# Side-chain substitutions in a minibinder for a bacterial isoprenoid enzyme

A proline, flanked by an aspartate and an alanine, sits in a surface loop of bacterial 2-C-methyl-D-erythritol 2,4-cyclodiphosphate synthase. This enzyme is our target, and the binder is a helical miniprotein of 66 residues. Every structure and binding effect here is computed by a model, and none is measured.

Target sequence: MRIGQGFDSHQWDDDVSKPLILGGIEFDSDSSLKGHSDGDVIIHACIDSLLGAAGLGDIGMFFPDNDPAYKNVDSSELLKIVVSKLYDENWEVINVDCSVIAQRPKISLRKSEIERKLSKILNAPFSVKGKHPEGLETLNGVMCLAVSLIQERHE

Starting binder: GSARMRLFDAAMAVMRSPNARRYFESDDPEDQKKAAQIKGAFRSYASGGVSEEEAREMIKILREMQ

The two are predicted to dock like this:
Amino acid sequence: MRIGQGFDSHQWDDDVSKPLILGGIEFDSDSSLKGHSDGDVIIHACIDSLLGAAGLGDIGMFFPDNDPAYKNVDSSELLKIVVSKLYDENWEVINVDCSVIAQRPKISLRKSEIERKLSKILNAPFSVKGKHPEGLETLNGVMCLAVSLIQERHE
Amino acid sequence: GSARMRLFDAAMAVMRSPNARRYFESDDPEDQKKAAQIKGAFRSYASGGVSEEEAREMIKILREMQ
């Protein structure tokens, strides 16, 4: 069995032209996150942890931030690609566990939705926890830390 | 191995090529068609349902884009 860890963070963007997407779920928000993709820090940290566990590199090596091919891309499609690649490398996902640090939104209100959607894509349990950045009131964005466990597939 | 596994490598090779930016940013219908084919290749790979023959055809098309 192998463990991986992943991290992603994005600053708030006042451009309301794109939605706030976290864990593959659109949140009602006056702000979105900066970035080339849909800004989904939860899925990005998840991908980063899986690639690390499998020894395949990191999310930036697979999906470069400055590549226009990934502009406003649906990060859940990227996760499906990564899971398929893990399968081809003879890995299966055991579980993924995430912590999201943000002043807003409240992850707990949509926790079950996120967990169901991402567990289905992973074919394994996905857990997410929201943490308020207590005393770090200057945090201008969302951070996510992910840990994954994978195992070798038997043929 | 399989053509499906090579499909991923072929699609990634196009994404790493100098032409990829043009395909995704251009207003030219031929470039837009190529962008759609690249996206379609990744979807076919992720679905797991692509046949060996379909994968080989997609690879041939992708190699011409590099």

Each round applies its substitutions to the running best and is judged against it. Numbered positions always belong to the binder.

Round 1. What does A to H at position 20 do? The alanine sits in helix 2 of the starting design, which the model cannot place on the target with confidence. Prediction: the substitution greatly improves binding and gives a new running best. H20 packs against the target's D67 and hydrogen-bonds to it. A histidine ring can donate a hydrogen bond to a carboxylate, as alanine's methyl cannot, and this probably helps anchor the binder.

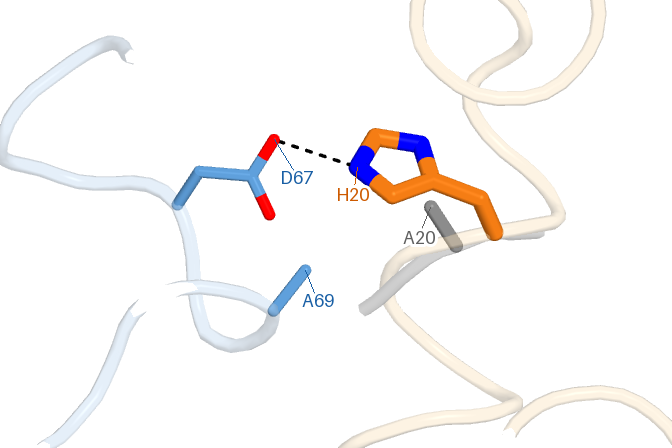
A to H at position 20 beside target D67 and A69, with the old side chain gray, the new one orange and target residues blue. In every panel, a dashed line is a polar contact in that particular model; the text follows the consensus of the predictions, so the two can differ.

Round 2. How does F to W at position 8 fare alongside E to G at position 25? F8, in helix 1, rests against target K85, and E25, in helix 2, against target P68. Prediction: binding is severely impaired, and both are dropped. No reliable pose remains. Tryptophan may be too bulky, or glycine may loosen the helix and give up the proline contact.

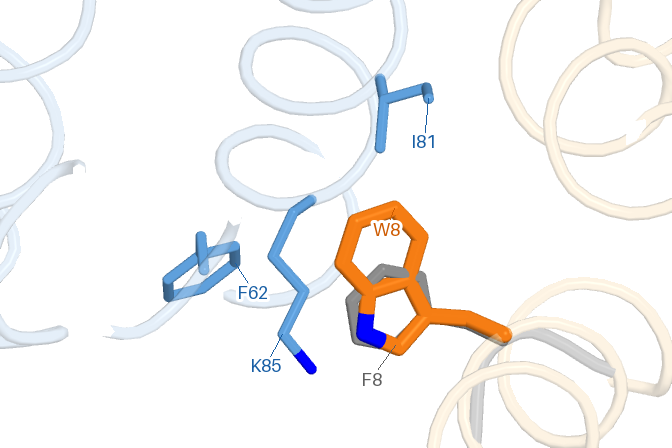
F to W at position 8, overlaid on the earlier pose near target F62, I81 and K85.

Round 3. What about H to L at position 20? The histidine packs on target D67 and hydrogen-bonds to it. Prediction: leucine impairs binding sharply, so H20 stays. L20 only grazes target D67 and A69. With alanine also faring poorly, this position seems to need a polar partner for the aspartate.

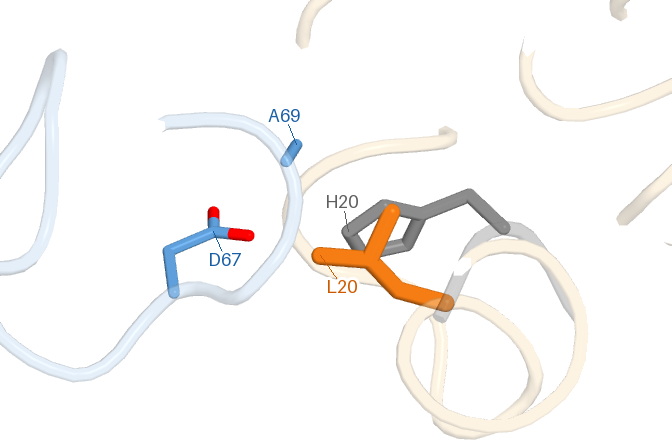
H to L at position 20, with target D67 and A69.

Round 4. What follows from R to E at position 21 with E to Q at position 25? Both helix 2 residues lie against target P68, and R21 also hydrogen-bonds to target N66, including its backbone. Prediction: the pair greatly impairs binding and is discarded. The model no longer settles on a pose. Glutamate cannot donate arginine's hydrogen bonds and may be repelled by target D67, though the glutamine could contribute too.

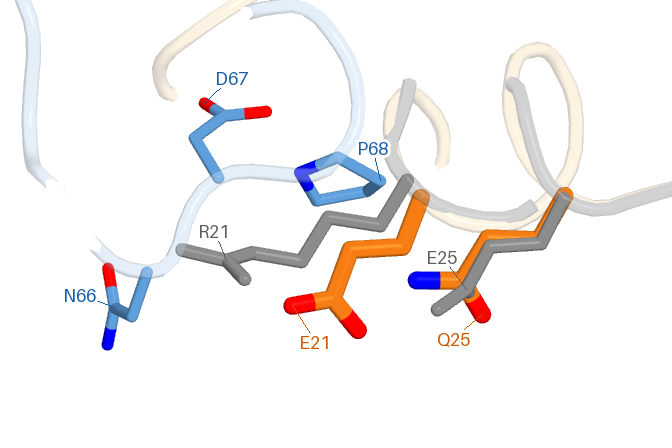
R to E at position 21 and E to Q at position 25, overlaid on the earlier pose by target N66, D67 and P68.

Round 5. Does M to L at position 65 matter? This helix 4 methionine has no lasting contact with the target. Prediction: binding improves, and L65 joins the running best. The leucine makes no steady contact either, so the interface does not explain the gain. It might stabilize the binder's own fold.

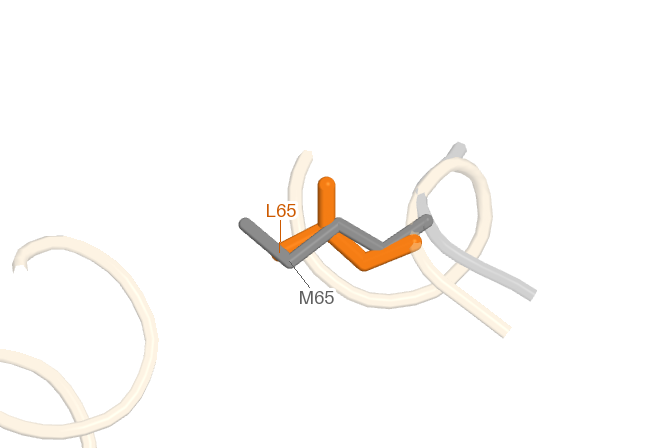
M to L at position 65, with no target residue close enough to draw.

Round 6. And M to V at position 12? In helix 1, M12 just brushes target F62. Prediction: valine impairs binding heavily and is not kept. V12 does pack on F62, but the binder's R21 loses its hydrogen bond to the backbone of target N66. The shorter, branched side chain may shift the binder, gaining one contact at the cost of a more valuable one.

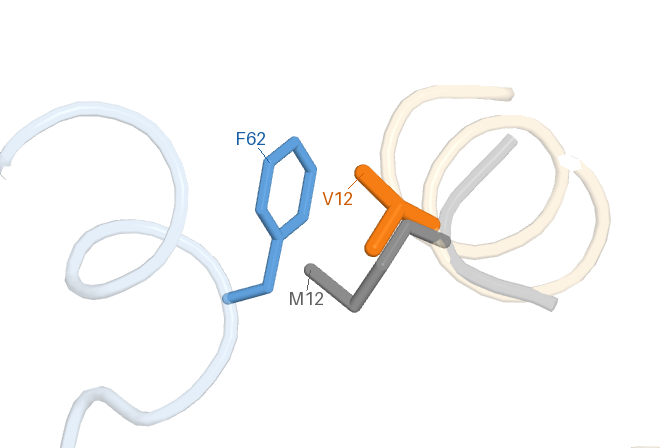
M to V at position 12, next to target F62.

Round 7. What happens with R to N at position 21? The arginine hydrogen-bonds to the backbone of target N66 and lies against target P68. Prediction: binding is greatly impaired, and R21 remains. N21 still touches the proline, but the hydrogen bond is gone. Asparagine can donate such bonds, so the likely problem is its shorter reach or missing charge.

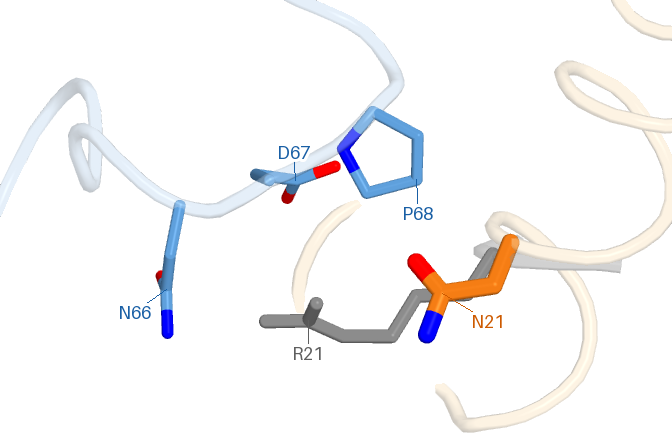
R to N at position 21, with target N66, D67 and P68.

Round 8. How do F to K at position 24 and Y to H at position 45 play out? F24, in helix 2, covers target P68 and A69. Y45, in helix 3, packs on target I81, S84, K85 and D88, hydrogen-bonding to D88 and the backbone of S84 and K85. Prediction: together they impair binding, and neither is retained. The binder adopts a different pose. K24 lands on target H154 and E155, near the like charge of R153, while H45 packs on target K80, I81 and S84 and hydrogen-bonds to S84. Losing either original ring could have prompted the move.

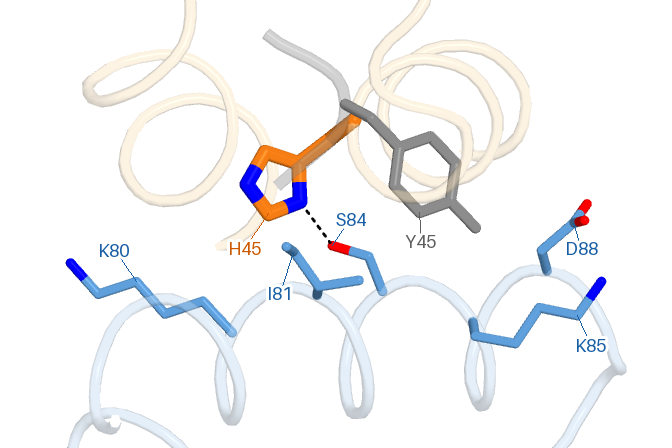
Y to H at position 45, with target K80, I81, S84, K85 and D88.

Round 9. What comes of F to V at position 42? This helix 3 phenylalanine sits against target I81. Prediction: the substitution strongly impairs binding and is set aside. The variant has no dependable pose. Valine is hydrophobic too, but probably too small to cover the isoleucine.

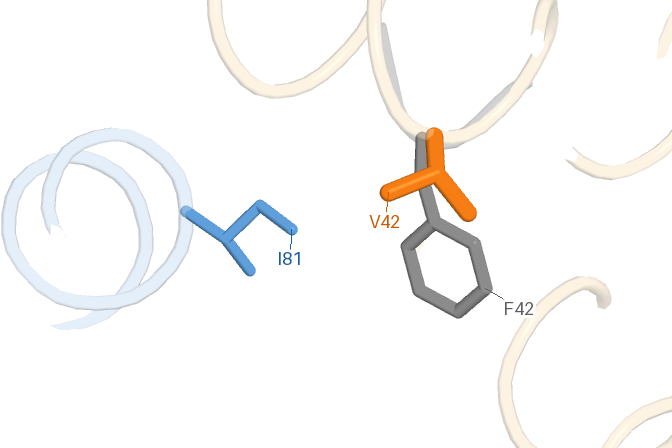
F to V at position 42, beside target I81.

Round 10. Does A to E at position 36 make a difference? The alanine, in helix 3, has no steady target contact. Prediction: binding is essentially unchanged, and the running best keeps A36. Glutamate also stays clear of the target, which is presumably why the added charge is tolerated.

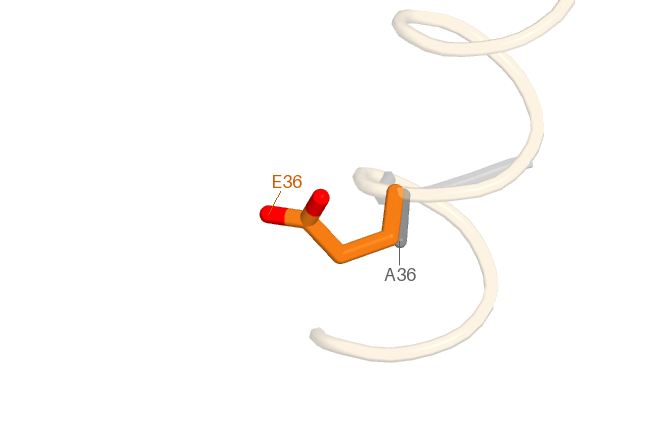
A to E at position 36, with no target residue near enough to show.

Round 11. What about M to N at position 5 plus F to W at position 42? M5, in helix 1, packs on target D88, and F42 on target I81. Prediction: the pair improves binding, and both carry forward. N5 only skims D88, W42 keeps the I81 contact, and the binder's M12 now packs on target F62. A broader ring may cover the isoleucine better, or removing a greasy side chain from beside an aspartate may help. Neither substitution is tested alone.

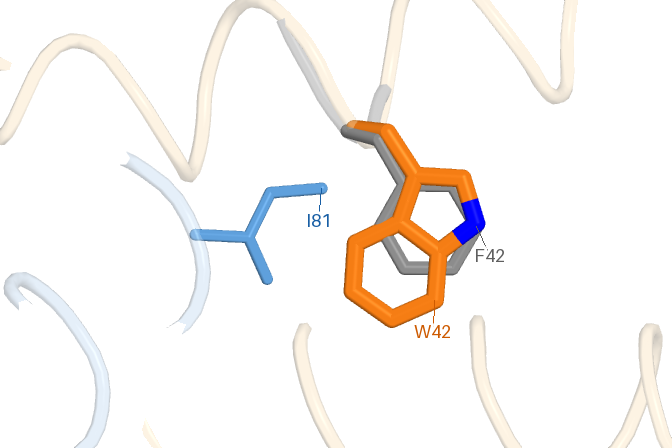
F to W at position 42, beside target I81.

Round 12. How does M to Y at position 15 fare? The methionine extends from helix 1 onto target Y70. Prediction: tyrosine impairs binding severely, so M15 stays. The model cannot dock this variant convincingly. A rigid ring may not fit where a flexible chain can bend around the target's tyrosine.

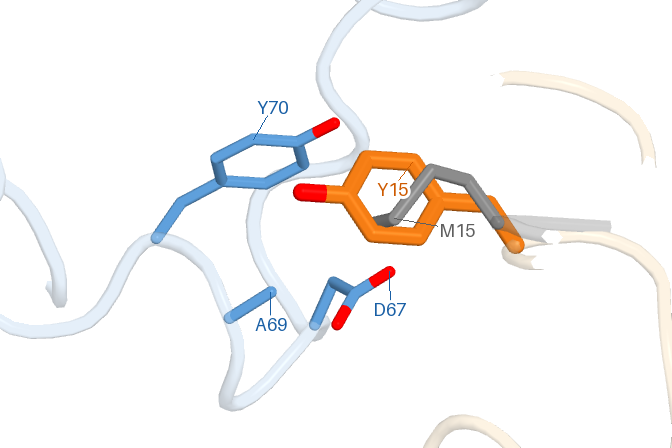
M to Y at position 15, overlaid on the earlier pose near target D67, A69 and Y70.

Round 13. What does F to L at position 8 bring? F8 now packs on both F62 and K85 of the target. Prediction: binding is greatly impaired, and the leucine is dropped. No convincing pose survives. Hydrophobicity alone appears insufficient, perhaps because a flat ring is needed to span the target's phenylalanine and the lysine's carbon chain.

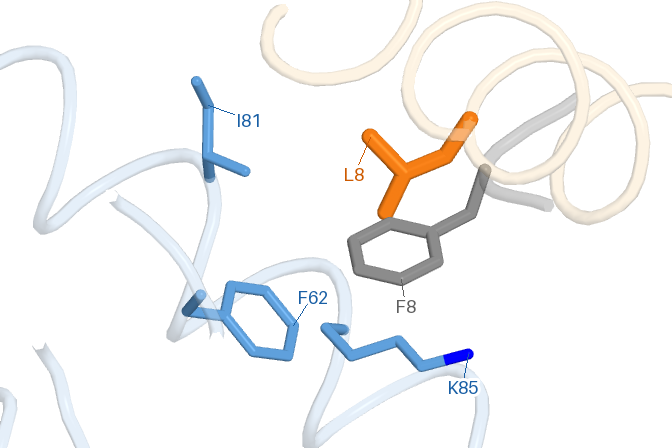
F to L at position 8, with target F62, I81 and K85.

Round 14. What results from M to F at position 15 with R to H at position 21? M15 touches target Y70, while R21 hydrogen-bonds to target N66 and packs on P68. Prediction: this combination impairs binding substantially and goes no further. F15 packs on target A69 and Y70, and H21 keeps P68 but loses the bonds to N66. That loss echoes round 7, although the ring at position 15 may share the blame.

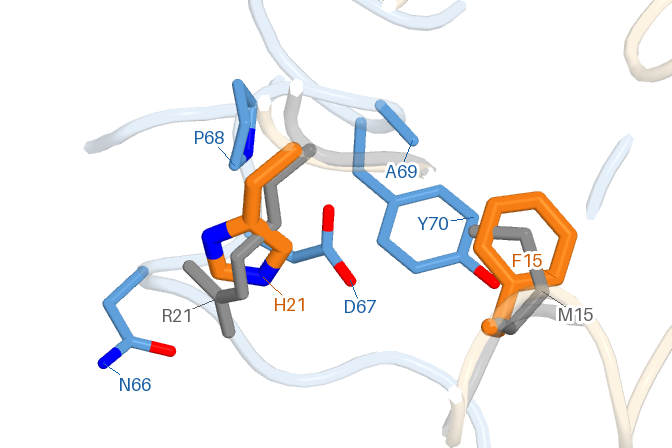
M to F at position 15 and R to H at position 21, along target N66, D67, P68, A69 and Y70.

Round 15. And F to E at position 8? The phenylalanine lies against target F62 and K85. Prediction: glutamate impairs binding drastically, leaving F8 in place. The pose becomes uncertain. A carboxylate could in principle pair with the lysine, but that apparently cannot replace the ring's packing.

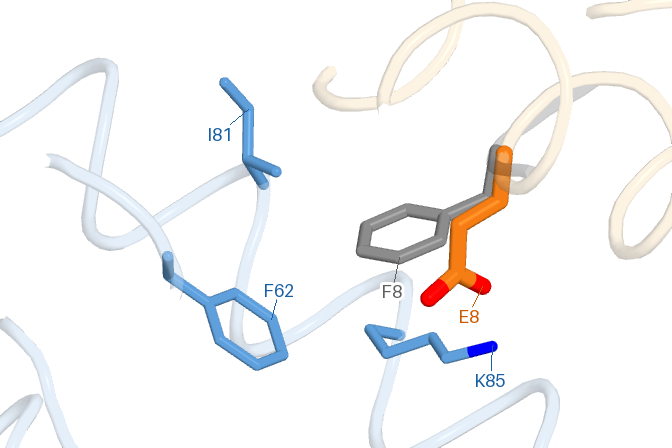
F to E at position 8, overlaid on the earlier pose by target F62, I81 and K85.

Round 16. How about R to M at position 21 with Y to W at position 45? R21 hydrogen-bonds to target N66 and rests on P68. Y45 packs on target I81, S84 and K85 and hydrogen-bonds to S84, K85 and D88. Prediction: binding is strongly impaired, and both are discarded. The model finds no trustworthy placement. Methionine lacks arginine's donors and tryptophan lacks tyrosine's hydroxyl, so either could be responsible.

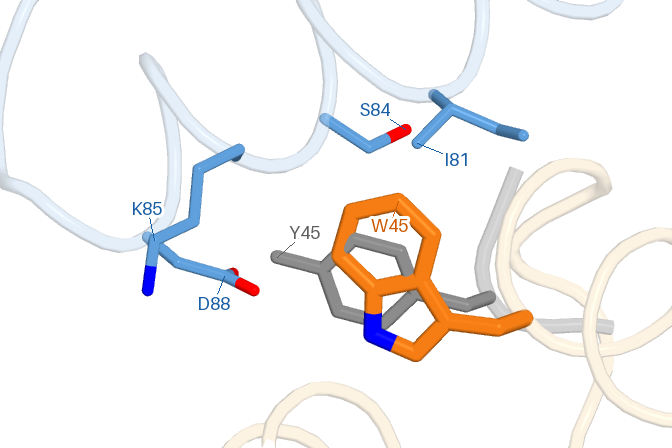
Y to W at position 45, with target I81, S84, K85 and D88.

Round 17. What do A to V at position 3 and M to L at position 58 do? Neither A3, in helix 1, nor M58, in helix 4, touches the target consistently. Prediction: they improve binding, and both enter the running best. The new side chains also lack steady contacts. Elsewhere, the binder's R4 gains packing on target D88, while M12 loses its packing on target F62 and Y45 a backbone hydrogen bond to target S84. These mixed changes suggest a small shift but do not clearly explain the gain.

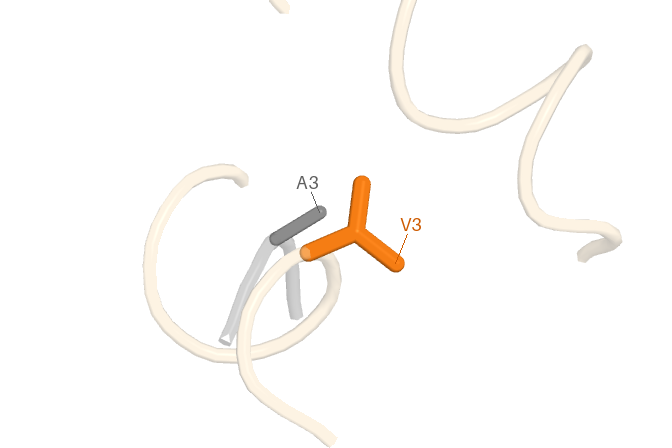
A to V at position 3, with no target residue close enough to draw.

Round 18. What is the effect of F to L at position 24? The ring covers target P68 and A69. Prediction: leucine greatly impairs binding, and F24 is retained. L24 keeps only A69. The binder's H20 loses its hold on target D67, and R21 gives up the backbone of target N66 while forming a salt bridge with D67. Within the binder, R16 gains a hydrogen bond to the backbone of M61 only if that residue is the binder's own; here the partner is the target's M61. Aromatic rings pack well on proline, and this one probably keeps its polar neighbors aligned.

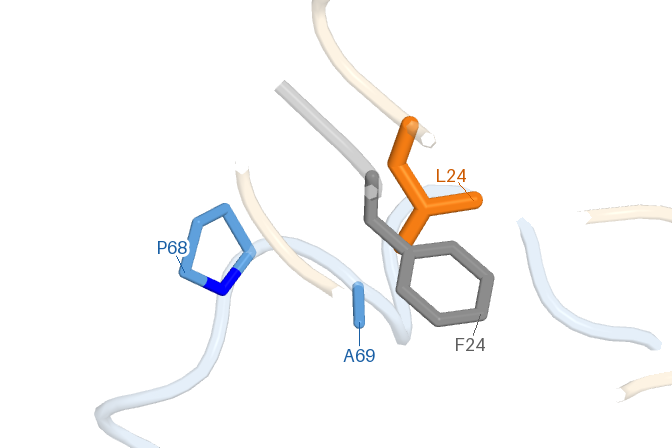
F to L at position 24, with target P68 and A69.

Round 19. What happens with R to Y at position 4 and W to Y at position 42? R4, in helix 1, packs on target D88 and forms a salt bridge with it, while W42 packs on target I81. Prediction: the pair impairs binding severely and is not kept. No clear pose emerges. The lost charge pair is a plausible cause, as is a polar hydroxyl near the isoleucine.

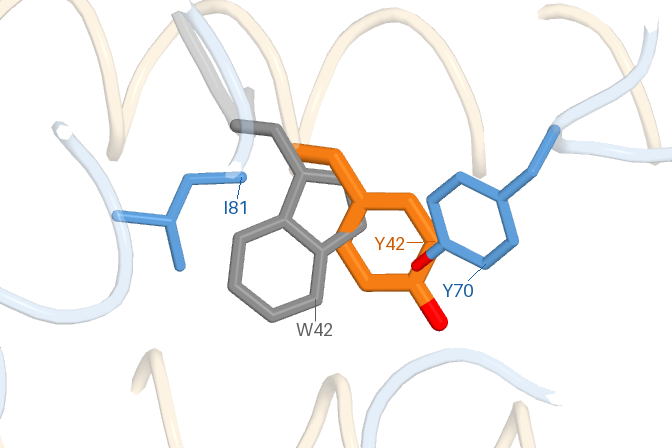
W to Y at position 42, near target Y70 and I81.

The best design overall comes from round 17 and carries V3, N5, H20, W42, L58 and L65. It is predicted to bind far better than the start, with a confidently modelled interface.

Final binder: GSVRNRLFDAAMAVMRSPNHRRYFESDDPEDQKKAAQIKGAWRSYASGGVSEEEARELIKILRELQ

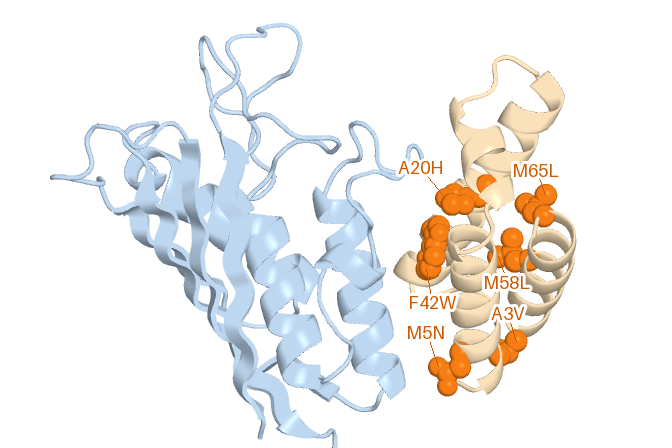
The final complex, with the target pale blue, the binder pale orange and side chains that differ from the start as orange spheres.

So what does this target want? Along its loop from N66 to Y70, the predictions favor histidine at position 20 to hydrogen-bond with D67, arginine at 21 to reach N66, phenylalanine at 24 over P68 and A69, and flexible methionine at 15 against Y70. The binder's E25 also touches P68, though it is never changed alone.

On the target's helices, they favor phenylalanine at position 8 against F62 and K85, and a large ring, tryptophan or phenylalanine, at 42 on I81. Tyrosine at 45 packs on I81 and S84 and hydrogen-bonds to D88 and the K85 backbone, small alanine at 46 sits against K80, I81 and S84, and arginine at 4 pairs with D88. Support for these last positions is weaker, since none is tested in isolation.

The predictions argue against trading the rings at positions 8, 24 and 42 for smaller aliphatic side chains, removing the hydrogen-bond donors at 20 and 21, putting a ring at 15, or placing valine at 12, even when the substitution adds a contact of its own.